A binder at this site has to cover exposed nonpolar side chains while finding partners for the charges and backbone groups scattered among them, since burying a polar group unpaired costs energy. The target is the alpha subunit of acetyl-CoA--acetoacetyl-CoA transferase from Paracoccaceae, and the binder is a nanobody. All structures and outcomes here are computed, with no experiment behind any verdict.

Target: MKGALRPEAAAELIPEGASLMIGGFMGVGTPERMIDALVARGVGGLTVIANDTAMPGRGIGKLISSGQVARVIASHIGLNPETQAQMIAGRIACELVPQGTLVERIRAGGMGLGGVLTPTGLGTEVEIGKQTVEVEGRRFLVETPLKADFALIGAWQADYIGNLAYLLTAHNFNPVMALAGHTVIAEPESIVPVGVIPPDAVKTPGVLVDHLLIRAQ

Starting nanobody: QVQLVESGGGLVQAGGSLRLSCAASGFTFINVVFAWYRQAPGKEREWVAAISTNSDKIRYADSVKGRFTISRDNAKNTVYLQMNSLKPEDTAVYYCNVYIFYWDGGIDYYWGQGTQVTVSA

In silico complex, binder last:
Amino acid sequence: MKGALRPEAAAELIPEGASLMIGGFMGVGTPERMIDALVARGVGGLTVIANDTAMPGRGIGKLISSGQVARVIASHIGLNPETQAQMIAGRIACELVPQGTLVERIRAGGMGLGGVLTPTGLGTEVEIGKQTVEVEGRRFLVETPLKADFALIGAWQADYIGNLAYLLTAHNFNPVMALAGHTVIAEPESIVPVGVIPPDAVKTPGVLVDHLLIRAQ
Amino acid sequence: QVQLVESGGGLVQAGGSLRLSCAASGFTFINVVFAWYRQAPGKEREWVAAISTNSDKIRYADSVKGRFTISRDNAKNTVYLQMNSLKPEDTAVYYCNVYIFYWDGGIDYYWGQGTQVTVSA
Repeated sequence: MKGALRPEAAAELIPEGASLMIGGFMGVGTPERMIDALVARGVGGLTVIANDTAMPGRGIGKLISSGQVARVIASHIGLNPETQAQMIAGRIACELVPQGTLVERIRAGGMGLGGVLTPTGLGTEVEIGKQTVEVEGRRFLVETPLKADFALIGAWQADYIGNLAYLLTAHNFNPVMALAGHTVIAEPESIVPVGVIPPDAVKTPGVLVDHLLIRAQ
Repeated sequence: QVQLVESGGGLVQAGGSLRLSCAASGFTFINVVFAWYRQAPGKEREWVAAISTNSDKIRYADSVKGRFTISRDNAKNTVYLQMNSLKPEDTAVYYCNVYIFYWDGGIDYYWGQGTQVTVSA
């Protein structure tokens, strides 16, 4: 089975100050067991790249509550008053990125590109401190790529060699984060034999996956 | 049309070396992952090694780690597998494989025809 680890063993791979891409969209497709293991380990100074920081007591919100996060790059923090409070107190550095821009910065990082040109954010706070360029008479923001030390991916199914399939709305950030993380740890809901997932249903090929998370004892 | 052409297979004594090549054509050299797989007679195809577009992610199966080295030459659109300290259990048909990742999230993948590696005791 592809580099299989129990949650606690997977958490041991993640050092202080690591950068983490964590999959999910408002709780859907979130690698919950991986997050619980990180909370239990207590590793600090983390940078979290995700769509949102969830709510207190749920998903990524547990890492916020434990005080383990030093930096957030996300499209939304409005559902989590603890993230907002820690940002105001200066304990968490927050970078808010429009959702579509966040996805494309992650994809560009995974594809080895130097960034993306987008009109999104022109004339807003998003533009502050960023370069702009003109292409064929139109202005664009230069958005830089995002990579991370680890990608923590929620999946519906994995096969024994690490091919991943996702349910509809659980696709969200998971596939692009698997491209952009140096070490990819996948948390499937079920693990099936090779060949059970049709080739066209594989959305993350197993060559990208370093570890499959198996159940705790 | 995507084509992968393997070469460099052959007969070698245990402890010897071979270098496999995979010449790729028919796609823009953007975000791809090349991999080597092998299949011994009567066994399932198994993954051997993989390398990303910019060589920033390189991975090996445990059975070959320290003995095999995957590399690529982007100018020639070619991937190599240097196989050292060969053992009889390395005897297999070796396949080159490429995954092509598109901006829209699409994934294509292609296989070469394979090249035979035979390691004699």

Numbering runs sequentially along each chain and follows no antibody scheme. Every swap is in the binder, and each design is compared with the current lead, initially the starting nanobody.

## Design 1: A35T

A35, in CDR1, only grazes the target's V207. A35T is predicted to make a poorer binder, and is dropped. Threonine does pack against V207, so the contacts do not explain the loss; its branched side chain may fit poorly within the nanobody itself.

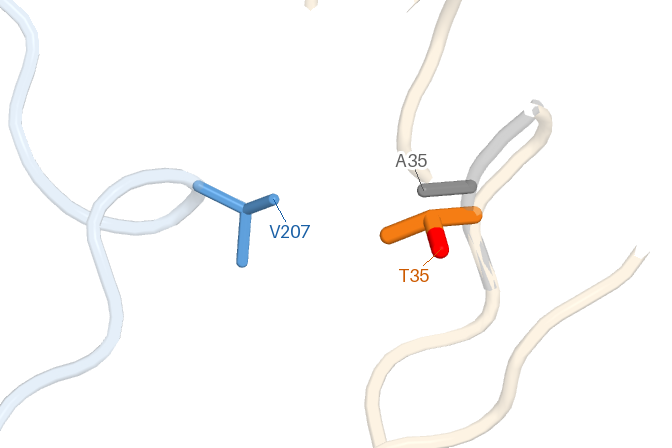
A35T beside the target's V207, with the old side chain gray, the new one orange and target residues blue. Here and below, any dashes link polar atoms that lie close in one sampled model; the discussion ignores those that don't recur across predictions.

## Design 2: S52N

S52, in CDR2, makes no lasting contact with the target. The computed effect of S52N is favorable, and this design becomes the current lead. Asparagine makes no lasting contact either, so any benefit is presumably indirect.

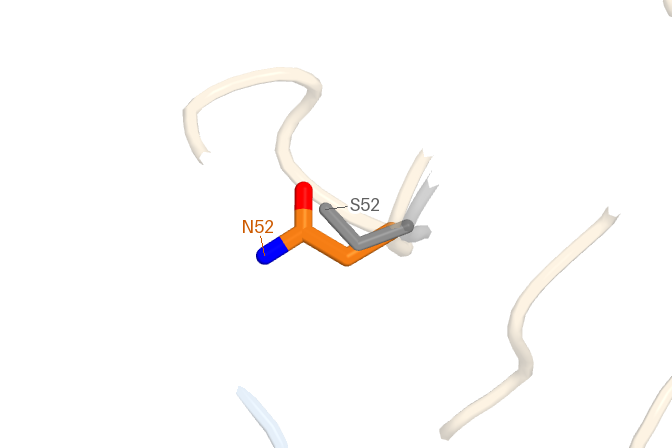
S52N, with no target residue near enough to be drawn.

## Design 3: N31F

N31, in CDR1, rests on the target's M111. With N31F, recognition of the target is expected to stay about the same, and the lead stands. The ring touches target L113 as well as M111, but this extra nonpolar contact brings no evident gain.

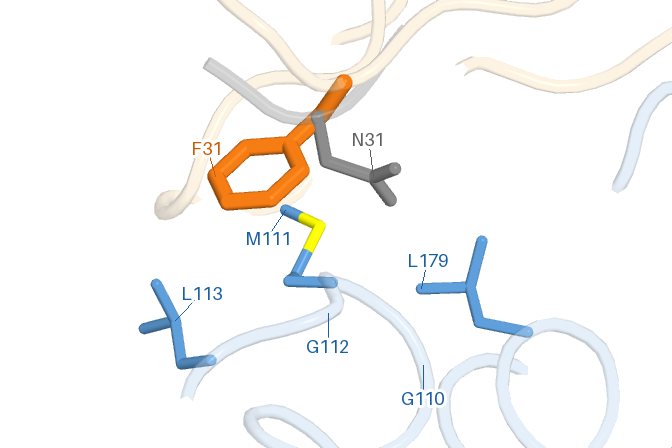
N31F with target residues G110, M111, G112, L113 and L179.

## Design 4: R59Q

R59, in CDR2, forms a salt bridge with the target's D210 and a hydrogen bond to its H182 backbone. R59Q is predicted to be unfavorable, and is set aside.

The binder shifts. Glutamine packs on target K2 and V207 and hydrogen-bonds to the backbone of I161 and V207, while the binder's W47 reaches I161. These gains apparently fail to repay the loss of two salt bridges, R59's own and that between binder D56 and target K147.

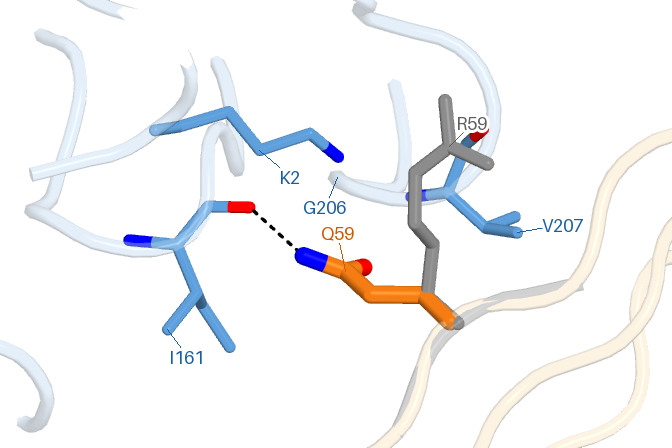
R59Q near target K2, I161, G206 and V207, with the old binder laid onto the new pose.

## Design 5: F101L

F101, in CDR3, packs against the target's L179, P205 and L208. Introducing F101L lowers the predicted affinity, so phenylalanine stays. Leucine only brushes target M111, L179 and P205, and the binder's W103 loses its hydrogen bond to target E104. This patch probably needs the reach and flat face of a ring.

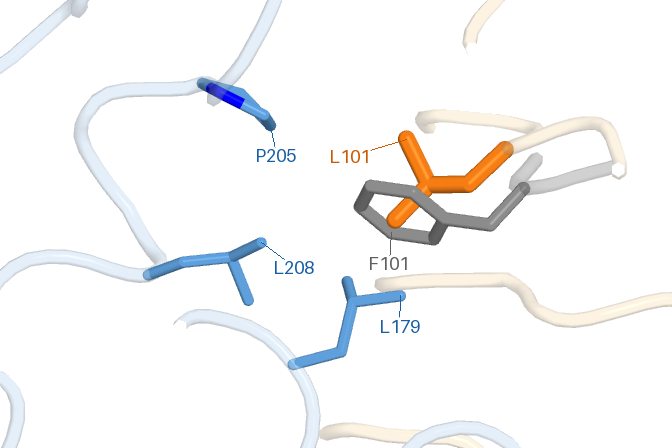
F101L with target L179, P205 and L208.

## Design 6: N31F/R59Q/Y109L

N31 touches target M111, R59 holds target H182 and D210, and Y109, in CDR3, skims target P199. Together, N31F/R59Q/Y109L confers improved binding in the model, and all three swaps enter the lead.

The pose shifts, with Q59 making the same contacts as in design 4. F31 now covers target M111, L179 and L208, and L109 packs on P199 and D200. Since N31F alone was neutral and R59Q alone unfavorable, either Y109L supplies the gain or the swaps depend on one another.

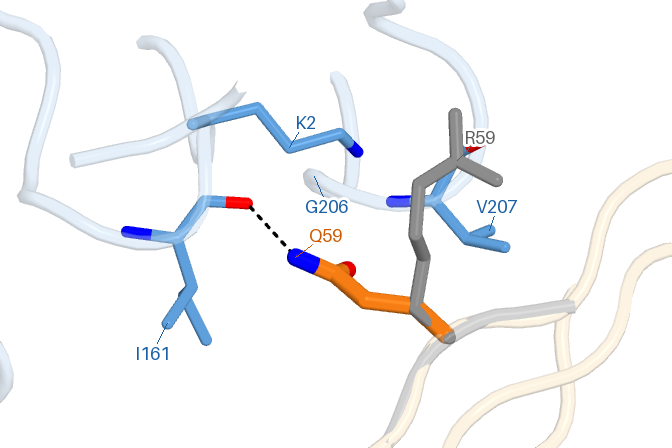
R59Q near target K2, I161, G206 and V207, with the old binder laid onto the new pose.

## Design 7: V33I/L109Y

V33, in CDR1, lies against target P205, V207 and L208, and L109 against P199 and D200. V33I/L109Y is predicted to leave a poorer binder, and the lead is unchanged. Both larger residues keep the same partners. Crowding is possible, but the contacts do not show which swap is responsible.

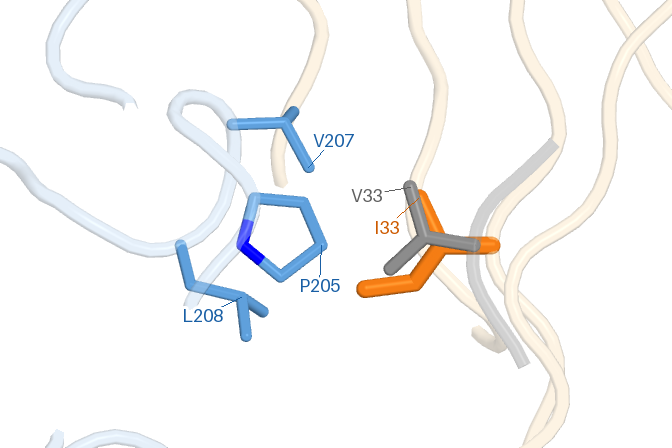
V33I with target P205, V207 and L208.

## Design 8: K57V

In the current lead, K57 of CDR2 pairs with target D210, hydrogen-bonds to the H182 and L208 backbone, and packs on L208. The computed effect of K57V is strongly unfavorable, and lysine stays. The variant cannot be placed on the target with confidence. Valine is short and uncharged, so it presumably removes a polar anchor.

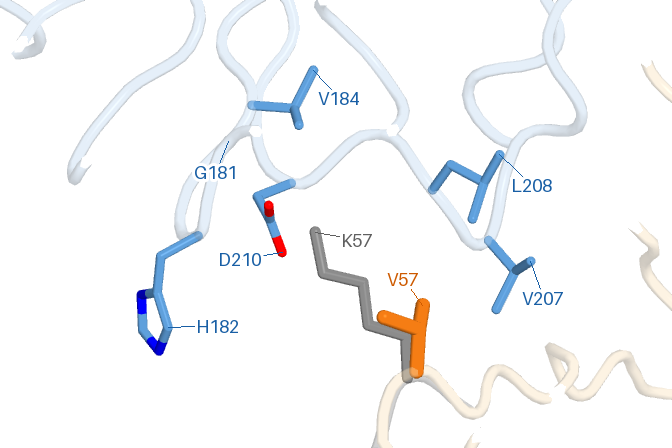
K57V laid onto the earlier design's pose, with target G181, H182, V184, V207, L208 and D210.

## Design 9: F31A/V33I/G105D

F31 covers target M111, L179 and L208, V33 sits on P205, V207 and L208, and G105, in CDR3, is just within reach of target R107. With F31A/V33I/G105D, recognition is expected to continue much as before, and the lead stands.

A31 loses touch with the target, I33 keeps valine's partners, and D105 forms a salt bridge with R107. The new charge pair may offset the lost packing. The tolerance of I33 here also casts suspicion on L109Y in design 7.

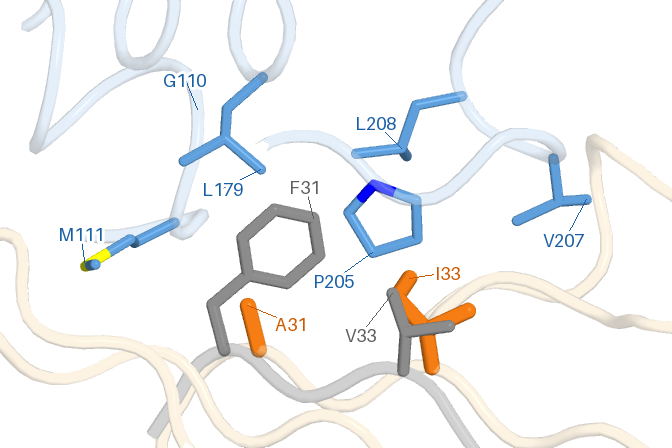
V33I and F31A with target G110, M111, L179, P205, V207 and L208.

## Design 10: N52S/W103Y

N52 now grazes target V207 and L208. W103, in CDR3, packs on target R107, M111 and L113 and makes a backbone hydrogen bond to R107. N52S/W103Y has no clear predicted effect, and is not adopted.

Serine touches as lightly as asparagine did. Tyrosine gives up R107 but keeps M111 and L113, so a smaller aromatic ring may suffice. The earlier advantage of N52 is not evident in this combination.

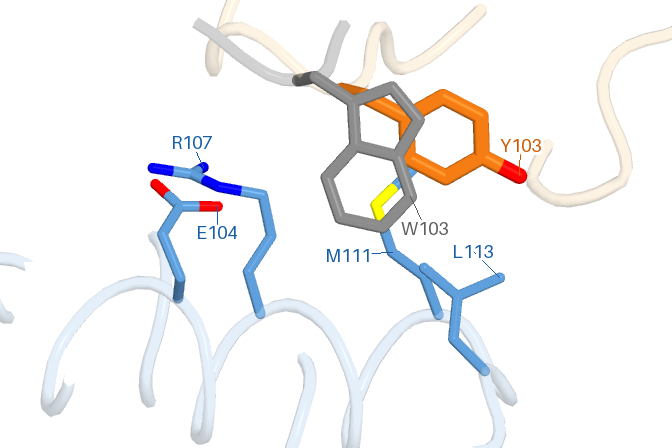
W103Y with target E104, R107, M111 and L113.

## Design 11: F31Y/Q59R

F31 lies on target M111, L179 and L208, while Q59 bonds to the backbone of target I161 and V207. Introducing F31Y/Q59R leaves the predicted affinity about the same, and the lead stands.

Y31 keeps M111 and L179. The pose shifts, R59 regains H182 and D210, and binder D56 again pairs with target K147, but the binder's V33 and W47 lose packing. The site appears to accept two arrangements, one richer in salt bridges and the other in nonpolar contact.

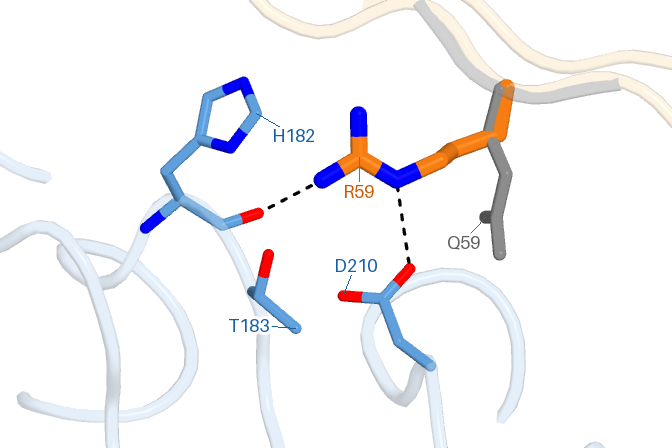
Q59R near target H182, T183 and D210, with the old binder laid onto the new pose.

## Design 12: Y99S

Y99, in CDR3, packs on target V202 and P205 and hydrogen-bonds to the P199 backbone. Y99S confers greatly diminished binding in the model, and is dropped. No reliable pose emerges. Serine keeps a hydroxyl, but probably cannot reach that backbone or fill the space the ring leaves.

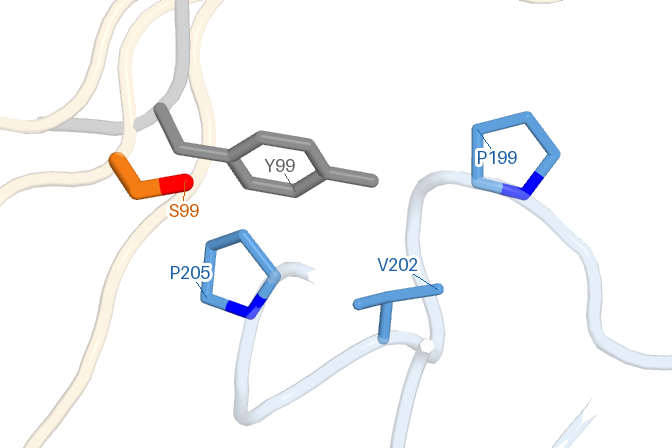
Y99S with target P199, V202 and P205.

## Design 13: F31Y/K57R/I107V

F31 covers target M111, L179 and L208, K57 holds H182, L208 and D210, and I107, in CDR3, packs on K203 and P205. F31Y/K57R/I107V is predicted to make a much poorer binder, and none of it is kept.

R57 preserves lysine's polar contacts. However, Y31 trades L179 and L208 for L113, V107 loses P205, and the binder's Y99 loses its hydrogen bond to P199. Several disturbances may add up, though they do not clearly account for so large a drop, and no single swap can be blamed.

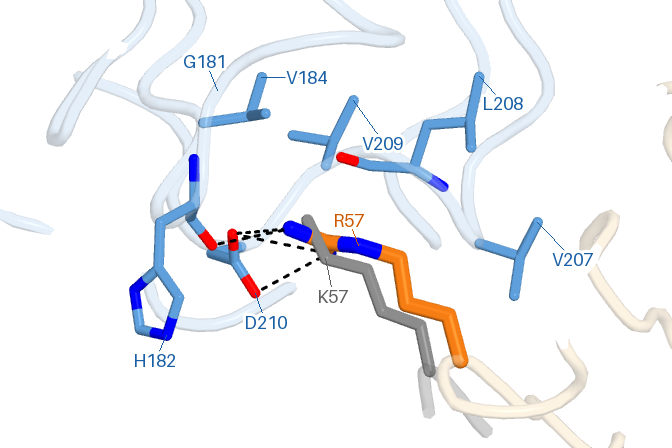
K57R with target G181, H182, V184, V207, L208, V209 and D210.

## Design 14: Q59K/L109Y

Q59 engages target K2, I161 and V207, and L109 packs on P199 and D200. The computed effect of Q59K/L109Y is unfavorable, so the lead stands.

The pose shifts and K59 binds H182 and D210 much as arginine did, while Y109 only skims P199. Both designs that restore Y109 lose ground, whereas design 11 kept L109 beside a positive residue at 59 and held level. This favors leucine at 109 without isolating its effect.

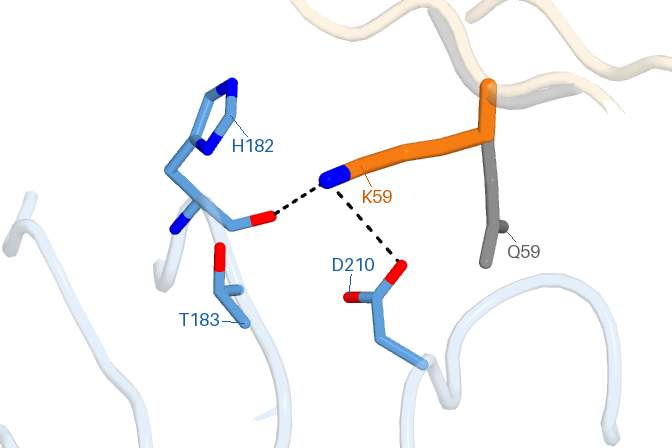
Q59K near target H182, T183 and D210, with the old binder laid onto the new pose.

## Design 15: Y99H

Y99 spans the target's P199 backbone and its V202 and P205 side chains. With Y99H, recognition is expected to deteriorate, and tyrosine stays. Histidine retains only P205. It fares better than serine did, suggesting that a ring does part of the job and tyrosine's length and hydroxyl do the rest.

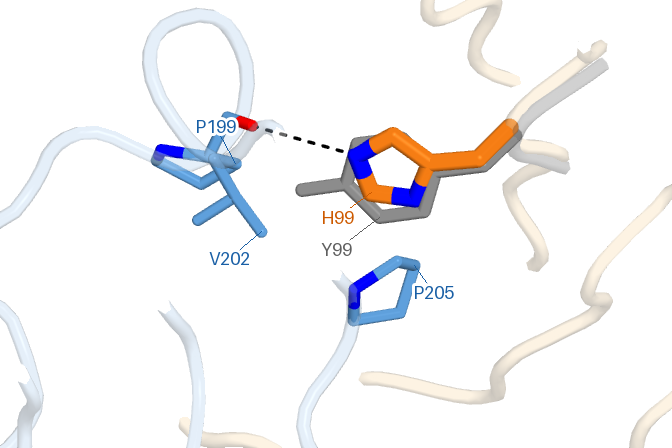
Y99H with target P199, V202 and P205.

## Design 16: F31V/N52T/G105S

F31 packs on target M111, L179 and L208, N52 brushes V207 and L208, and G105 brushes R107. F31V/N52T/G105S is predicted to be roughly neutral, and is not adopted.

V31 and S105 make no lasting contact, while T52 packs on V207 and L208. In a shifted pose, the binder's V32 reaches target L179 and its N54 reaches G110 and M111. These neighbors may compensate for the missing ring.

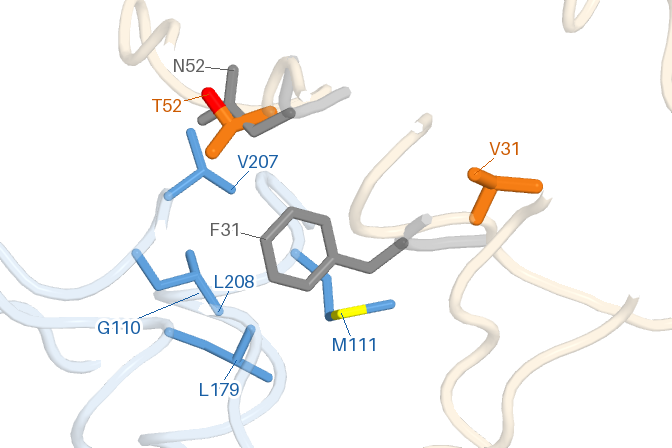
F31V and N52T with target G110, M111, L179, V207 and L208.

## Design 17: N54F/I107L

N54, in CDR2, has no lasting target contact in the current lead, and I107 lies on target K203 and P205. Introducing N54F/I107L raises the predicted affinity, and both swaps join the lead.

F54 packs on target M111, L107 keeps only K203, and the binder's K57 gains contact with V207. A ring against methionine is a plausible source of the gain, but neither swap is tested alone.

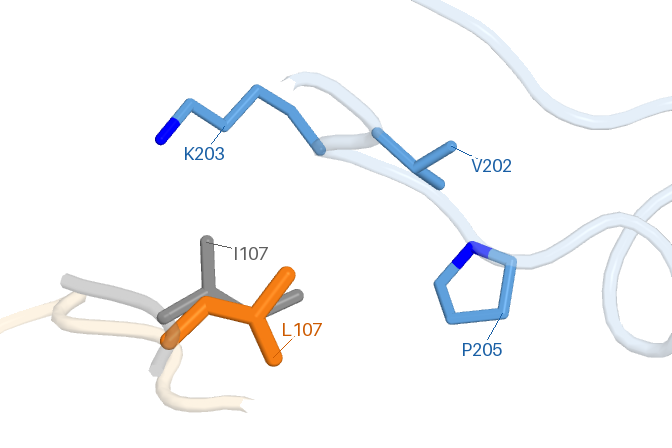
I107L with target V202, K203 and P205.

## Design 18: F31L

F31 still covers target M111, L179 and L208. F31L confers diminished binding in the model, so phenylalanine stays.

Leucine misses L208, and the binder's K57 and W103 lose their packing on target V207 and A108, respectively. Alanine and valine were tolerated at 31 alongside other swaps, so the ring's value probably depends on its surroundings.

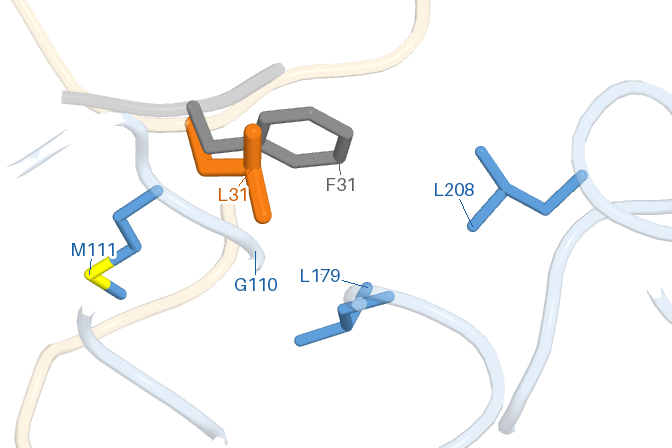
F31L with target G110, M111, L179 and L208.

## What the target favors

The best overall is design 17, carrying N31F/S52N/N54F/R59Q/I107L/Y109L. It is predicted to bind far better than the starting nanobody, with a confidently modelled interface.

Final nanobody: QVQLVESGGGLVQAGGSLRLSCAASGFTFIFVVFAWYRQAPGKEREWVAAINTFSDKIQYADSVKGRFTISRDNAKNTVYLQMNSLKPEDTAVYYCNVYIFYWDGGLDLYWGQGTQVTVSA

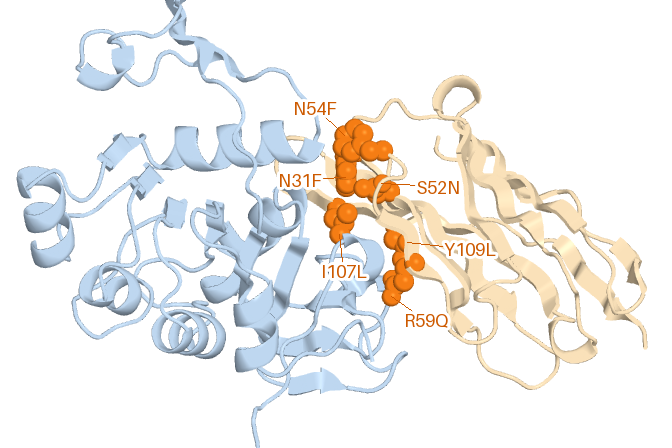
The whole final complex, with the target pale blue, the binder pale orange and side chains that differ from the start as orange spheres.

The predictions favor two anchors above all: lysine at binder position 57, facing target D210 and the H182 backbone, and tyrosine at 99, lying on target V202 and P205 and bonding to the P199 backbone.

Around them, they favor aromatic rings on the target's nonpolar surface: F101 on L179 and P205, F31 on M111, L179 and L208, W103 on M111 and L113 (where tyrosine may also serve), and probably F54 on M111. A compact nonpolar residue at binder position 33 suits the target's P205, V207 and L208, and leucine appears preferable to tyrosine at 109. Position 59 can use glutamine against the target's backbone or arginine against D210, depending on the other swaps and the pose.

The predictions argue against shortening either anchor, replacing F31 or F101 with leucine, and putting threonine at 35. An added contact does not by itself mean better predicted binding, so each swap has to be judged in the binder that will carry it.